# Minibinder substitutions against a DctP-family TRAP solute receptor

The binder covered a patch of loops and helices on the target, a DctP-family TRAP transporter solute receptor from Pseudomonadota. All structures and binding effects here were predicted, not measured.

Target: MTRTLTGAGAIGIAAVFAAGALHAQDETHTINIQTAVPNSSLYFKLTEDFAERAEAMSGGRLQIEVLPDGAEVSAFEILDAVSNGVIDAGYAWPHYWSGKHSAFVLFSNVPASTGMDQPSLMSWYYAGEGRELYTELVQEVMGLDVVPFLVQPMGPDPLGWFSRPFESMEEFRSIKYRAPPGIAGQTYNAMGVPAVAMPGGDIVPSAQRGTIDAAEWIGPADDKNLGLSNIWEYYYLQGLHQQTDVGELLINGALWEGLPDDLKAIIETAALANVAMTNATNLHENALAVRDYEEQGINVLDTPEEYYDLFIEAQNEVVQDYIDGDEFFARVYNSQADFAEMVYPYHSRVIALQSAVVNGAAEVRGETKE

Starting binder: MEAELFKKLLEMIETDYALTEEGAREFHEIAIDLDPEDYVEIMQLYYKKMKEKGVFGAPAEFYI

In silico complex, binder last:
Amino acid sequence: MTRTLTGAGAIGIAAVFAAGALHAQDETHTINIQTAVPNSSLYFKLTEDFAERAEAMSGGRLQIEVLPDGAEVSAFEILDAVSNGVIDAGYAWPHYWSGKHSAFVLFSNVPASTGMDQPSLMSWYYAGEGRELYTELVQEVMGLDVVPFLVQPMGPDPLGWFSRPFESMEEFRSIKYRAPPGIAGQTYNAMGVPAVAMPGGDIVPSAQRGTIDAAEWIGPADDKNLGLSNIWEYYYLQGLHQQTDVGELLINGALWEGLPDDLKAIIETAALANVAMTNATNLHENALAVRDYEEQGINVLDTPEEYYDLFIEAQNEVVQDYIDGDEFFARVYNSQADFAEMVYPYHSRVIALQSAVVNGAAEVRGETKE
Amino acid sequence: MEAELFKKLLEMIETDYALTEEGAREFHEIAIDLDPEDYVEIMQLYYKKMKEKGVFGAPAEFYI
């Protein structure tokens, strides 16, 4: 600590003892998190919040670095790269792995036909069977050396950005619409909507060329990063294709097992704090983004009512194929549907009350739109 | 030209190439050029083949 010329023997013995104790207590564990998002994303910043919190709680014994998409591996490689130990940890979405097993989608994008919303999904995960089923999917069904954490609930994903408005499903069916593949894209196709799957990086170029007429992305705040507001002026807030969404942290299993128990508890606690911080941040940032769009002159619209029943009906048919096609998918789906049925009588009444409060307060203040 | 694109996409479905990771990318790149009605039709055939083969998803980059 200090460079003193005091007696070397006594100071040397004390320094050796103190240095040994400092090394044992100050041993650090380095974790690099490869994310699936650019560093400008709200979800990148929320992953940094997780890292900073875990570092602070550990007194610096955890040192966690958050890397933007593509820094070490591409977004689509994250799950395998974590399992193989190529990277320490990852941030992505469970539905990215739907091509590996269909059940992954149920841990981020619950079908609207279940009746689950985002609060119900997170309640099912932590208080219901969800966490055990996801661990079983990843570690037993897939045999991956990965410890998953659902950390960043989000959604609903808006129906999105449109080059022209629509008032009927007949009009929507003439609009080439970029949407996620899988259950989402199949549902729109079953409705007769020309839903086009493409990587996010292709959306703006395709819109500029006129090969698509509409596109969804993530949410009002993150959609700023995409830039469609510079091309199109219509923004529909309601979409059912990803009305729930959840970002996940993935930690290499061997790395996890090598952590002291107190650091494991810190990571688990920081993951739960990330759920709370994401919910608080999403509401605030998405509301600000919508206000900014309106100031910019964007037409922020409600999705036509004809859409809702047609979407739910089509999705019920599509989801049934998935239920019939895989026993584990069916187990997860039935667990979710049973949970939703159990909570709905209470939850629906709470939602109705909260909606009435918000609308009533806005009316008293004279803040209702038009 | 539309009929030629549709025939190529149909062949990719019939040979199961459209269900591979690389084939899915190529399939979607070509299909985007179809008129809306033809696009919906070819996608119905594509999804039917996926169901027959037990394939449930797309390359991860399509979600980003």

The binder's second and third helices lay along the target's Lys176, Asn189 and Pro194–Ala197, while its C-terminal tail ran past Tyr96 and Pro181. Residues numbered up to 64 belong to the binder, and all higher numbers to the target. Each round altered the best design so far, called the baseline.

## Round 1

The Ile32→Trp/Met50→Val variant probably bound the target worse. At the end of helix 2, tryptophan kept isoleucine's contacts and extended to the target's Pro194 and Ala195. Position 50 had no lasting contact either way. The binder shifted and its Phe56 left Ser102 and Tyr322, so the bulky ring may have fitted at a cost elsewhere.

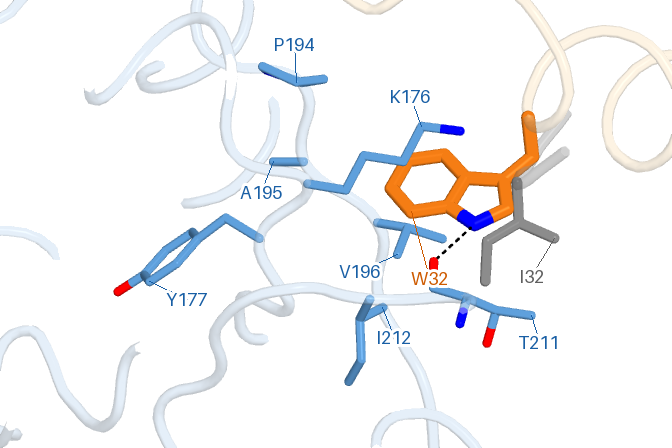
Ile32→Trp near Lys176, Val196 and Thr211, with the old side chain gray, the new one orange and target residues blue. The close-ups each come from a single predicted structure, whose polar contacts are dashed; the discussion ignores those that don't recur across predictions.

## Round 2

With Leu34→Lys/Lys51→Ala, predicted binding dropped. Leu34, in the loop between the helices, had made a backbone hydrogen bond to the target's Lys176, and Lys51 a salt bridge with Asp321. Alanine cannot supply that charge pairing, but the variant could not be placed reliably, leaving the cause uncertain.

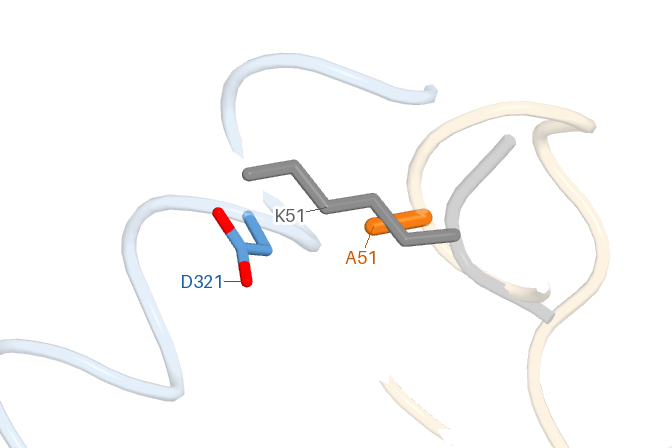
Lys51→Ala with the target's Asp321.

## Round 3

In the Phe56→Thr/Ala60→Leu variant, modelled recognition of the target was about intact. The binder repositioned, with tail residue 56 trading the target's Ser102 and Tyr322 for Asp326, and residue 60 leaving Phe76. Those original contacts appeared dispensable, though the baseline was kept.

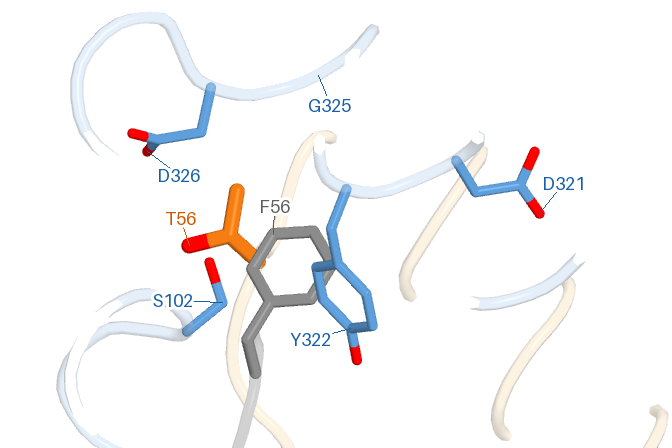
Phe56→Thr near the target's Ser102, Tyr322 and Asp326.

## Round 4

Relative to the baseline, Tyr63→Ala/Ile64→Leu hardly altered the predicted association. The pose moved, and alanine lost the ring's contacts with the target's His95, Tyr96 and Pro181. Terminal leucine gave up Tyr96, Gly200 and Trp217 for a backbone hydrogen bond to Ser74. This suggested a loosely anchored tail. Neither substitution was retained.

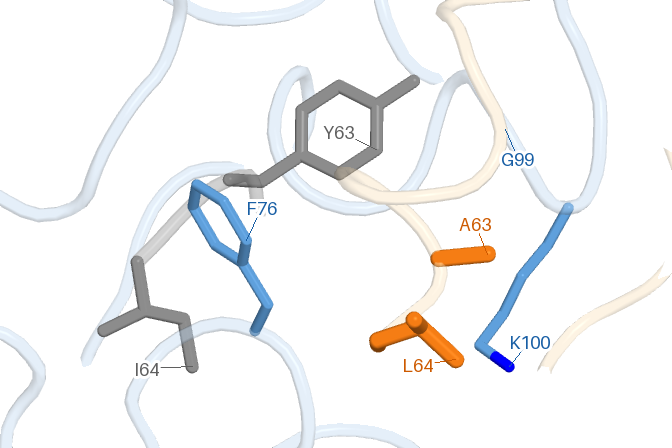
Tyr63→Ala/Ile64→Leu near the target's Phe76, Gly99 and Lys100, with the old binder overlaid on the new pose.

## Round 5

The Tyr39→Ile/Phe62→Met complex was predicted to be tighter than the baseline. In helix 3, isoleucine lost tyrosine's hydrogen bond to the target's Ala195 backbone but stayed against Pro194 and reached Lys176. In the tail, methionine held Pro181 and Ala197, with fewer contacts than phenylalanine in this model. Slimmer nonpolar side chains may have seated better, though the contacts did not explain the gain. Both substitutions entered the baseline.

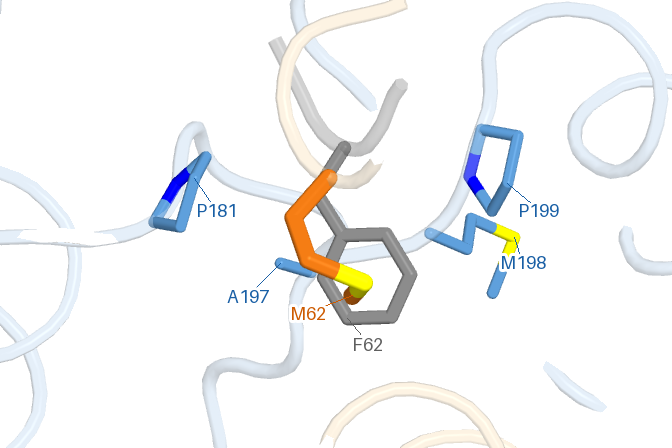
Phe62→Met beside the target's Pro181, Ala197, Met198 and Pro199.

## Round 6

The Val40→Thr/Phe56→His/Ile64→Val variant probably bound about as well as the baseline. Threonine, in helix 3, kept the backbone bond to the target's Asn189 and added a hydrogen bond to Gly192, but left Pro194. Histidine stayed against Tyr322, while valine lost the backbone bond to Gly200 and settled near Trp217 and Ile218. The exchanges seemed to balance, and none was kept.

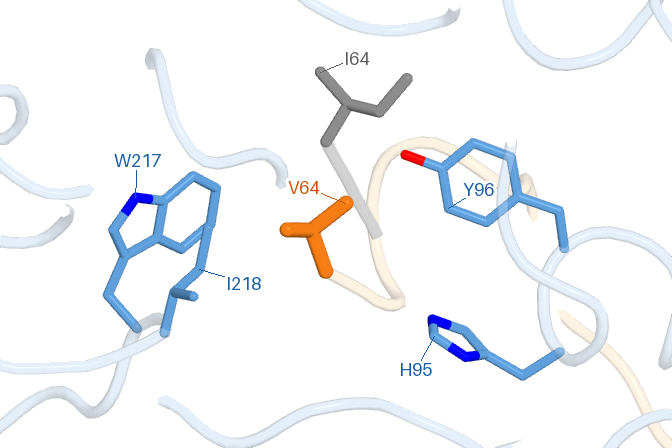
Ile64→Val near the target's Tyr96, Trp217 and Ile218, with the old binder overlaid on the new pose.

## Round 7

Given Met43→Asn/Ile64→Asn, computed binding rose. Met43 in helix 3 had only grazed the target, whereas asparagine hydrogen-bonded to Asn189 and the Ala195 backbone. Asn64 replaced mostly nonpolar contacts with hydrogen bonds to Arg178, Glu216 and the Trp217 backbone, and its own backbone engaged His95 and Tyr96. An amide both donates and accepts hydrogen bonds, which plausibly suited these polar sites. The pair was carried forward, with the credit undivided.

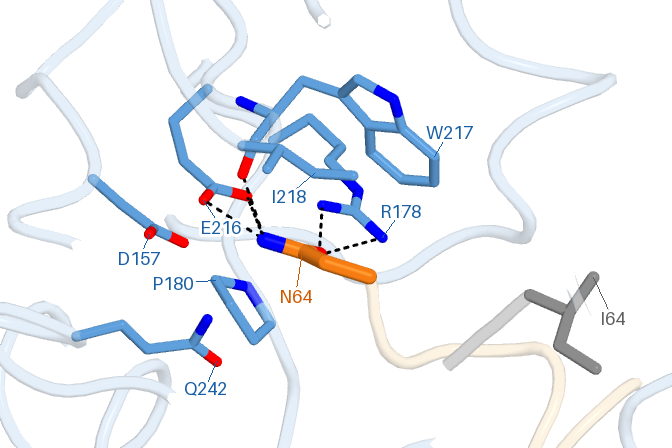
Ile64→Asn near the target's Arg178, Glu216 and Trp217, with the old binder overlaid on the new pose.

## Round 8

In the Ala58→Tyr/Glu61→Met variant, predicted recognition was poorer. Tyr58 stayed against the target's Pro181 and gained backbone bonds to Ser98 and Gly99, while Met61 kept Phe76 but lost Pro199. Further along the tail, Asn64 released Arg178 and Glu216, which may have outweighed the new bonds.

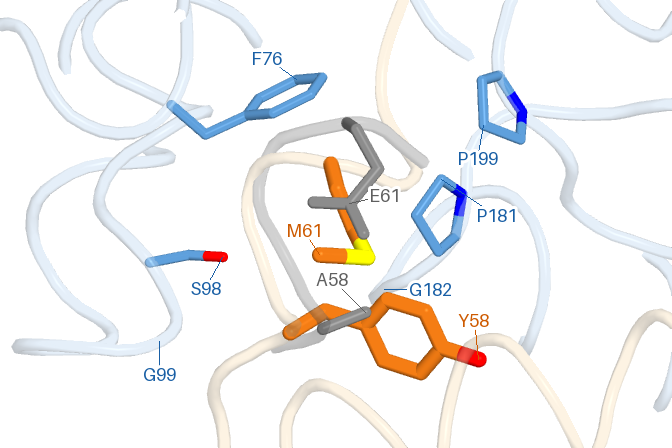
Ala58→Tyr/Glu61→Met near the target's Phe76, Gly99, Pro181 and Pro199.

## Round 9

Relative to the baseline, His28→Ile/Asn43→Thr/Ala60→Leu greatly weakened the modelled association. Ile28 in helix 2 only brushed the target's Ala197, and Leu60 drew away from Phe76 and Tyr96. The shorter Thr43 touched Asn189 but lost the hydrogen bonds to it and to Ala195. Leu60 had been tolerated in round 3, making positions 28 and 43 the likelier causes.

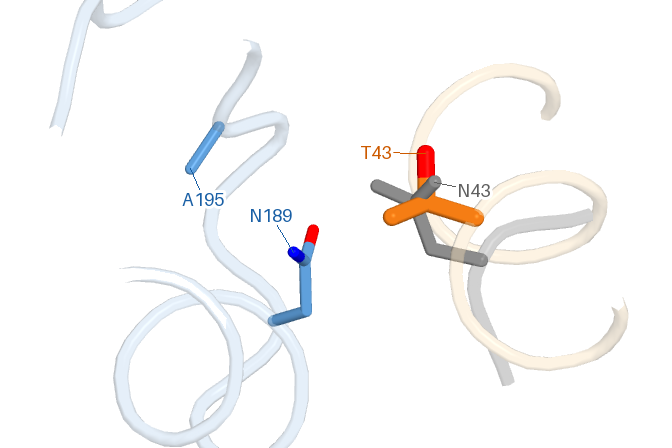
Asn43→Thr with the target's Asn189 and Ala195.

## Round 10

The Leu34→Trp/Gln44→Asn complex was predicted to be far weaker than the baseline. Trp34 kept the backbone bond to the target's Lys176 without adding side-chain contact. In helix 3, Asn44 hydrogen-bonded to Asn189, which glutamine had only skimmed, but Val40 lost its own bond there and His28 left Ala197. These changes did not readily explain so large a fall.

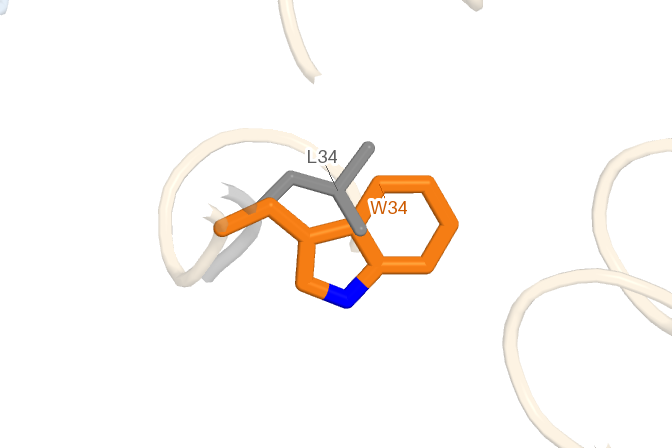
Leu34→Trp, with no target residue near enough to show.

## Round 11

The Leu34→Lys/Gly57→Asn variant probably bound much worse. Lys34 preserved the backbone bond to the target's Lys176. Gly57 had lain lightly against Ser98, Gly99 and Tyr322, whereas asparagine grazed only Gly99, and Asn64 lost its bonds to Tyr96 and Arg178. Leucine may have supported the binder's fold and glycine a turn in its tail, but neither was tested alone.

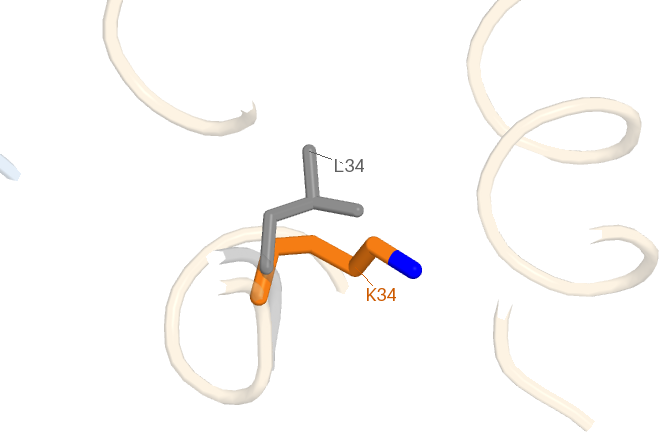
Leu34→Lys, with no target residue in drawing range.

## Round 12

With the reversions Met62→Phe/Asn64→Ile, expected binding dropped. Phenylalanine reproduced most of methionine's contacts, which now included a backbone bond to the target's Arg178, but missed Met198. Isoleucine merely rested against Trp217, without asparagine's hydrogen bonds. Losing that polar network seemed the likelier cause.

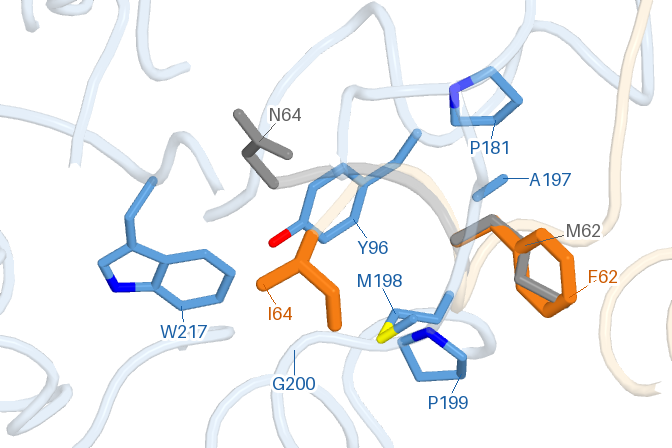
Met62→Phe/Asn64→Ile near the target's Tyr96, Pro181, Met198 and Trp217.

## Round 13

In the His28→Tyr/Ile32→Val/Gln44→Ser variant, predicted recognition was better. The larger ring at 28 spanned the target's Val196 as well as Ala197. Val32 kept Lys176 and Thr211, exchanging Met198 and Ile212 for Val196. Ser44 hydrogen-bonded to Asn189 and, unlike Asn44 in round 10, left Val40's bond in place. Closer fit around Val196 and Asn189 may have helped, and all three joined the baseline.

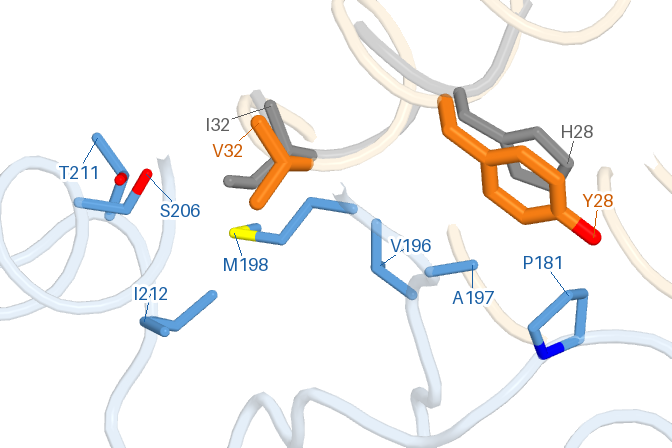
His28→Tyr/Ile32→Val beside the target's Val196, Ala197 and Thr211.

## Round 14

Relative to the baseline, Asp33→Phe/Tyr63→Lys weakened the computed association. In helix 2, phenylalanine leaned on the target's Thr211, but removed a negative charge near Lys176. Lys63 kept His95 and Tyr96 and bonded to Ser98, but lost Pro181, while Ala60 and Glu61 also shed contacts. Either substitution could have been responsible, although round 4 had tolerated loss of the ring at 63.

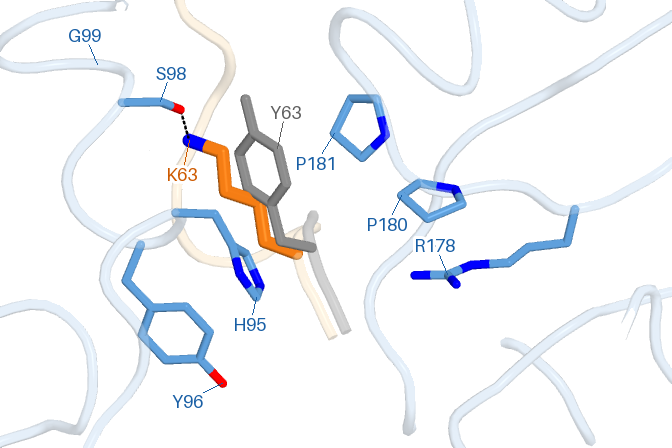
Tyr63→Lys near the target's His95, Tyr96, Ser98 and Pro181.

## Round 15

The Asn43→Ile/Tyr47→Glu/Asn64→Ile complex was predicted to be much looser than the baseline. Ile43 touched the target's Asn189 without hydrogen bonding, and Glu47, further along helix 3, kept Gln186 but left Asn189. Val40 and Ser44 lost their bonds to Asn189 too. Ile64 reached Arg178 through its backbone and no longer bonded to Glu216 or Trp217. Disrupting both polar sites together probably explained the fall.

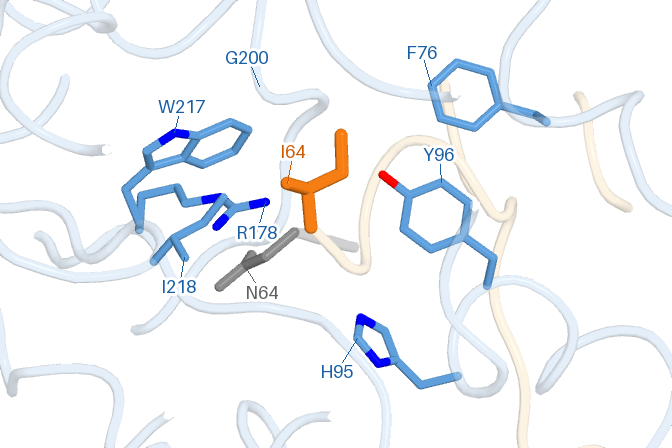
Asn64→Ile near the target's Tyr96, Arg178 and Trp217.

## The resulting design

The round 13 design was the overall best, with a confidently modelled interface and far better predicted binding than the start. It carried His28→Tyr/Ile32→Val/Tyr39→Ile/Met43→Asn/Gln44→Ser/Phe62→Met/Ile64→Asn.

Final binder: MEAELFKKLLEMIETDYALTEEGAREFYEIAVDLDPEDIVEINSLYYKKMKEKGVFGAPAEMYN

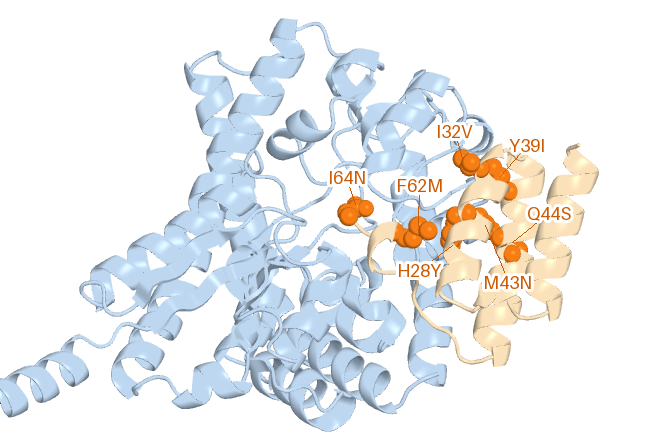
The whole final complex, with the target pale blue, the binder pale orange and side chains differing from the start as orange spheres.

## What the target wanted

Since substitutions always came in groups, preferences at single positions remained inferences. The predictions favored amides at two polar sites: binder Asn43 facing the target's Asn189 and Ala195, supported by Val40, Ser44 and Tyr47, and binder Asn64 among Arg178, Glu216 and Trp217. Along the target's nonpolar Pro194–Pro199 stretch, they favored a tyrosine ring at 28, compact branched residues at 32 and 39, and flexible methionine at 62. Position 56 tolerated smaller, more polar side chains.

The predictions argued against removing either asparagine, placing tryptophan at 32, or enlarging tail residues 57 and 58. They also supported keeping the Lys51 salt bridge to the target's Asp321, on limited evidence, and Leu34, since every variant that replaced it fared worse.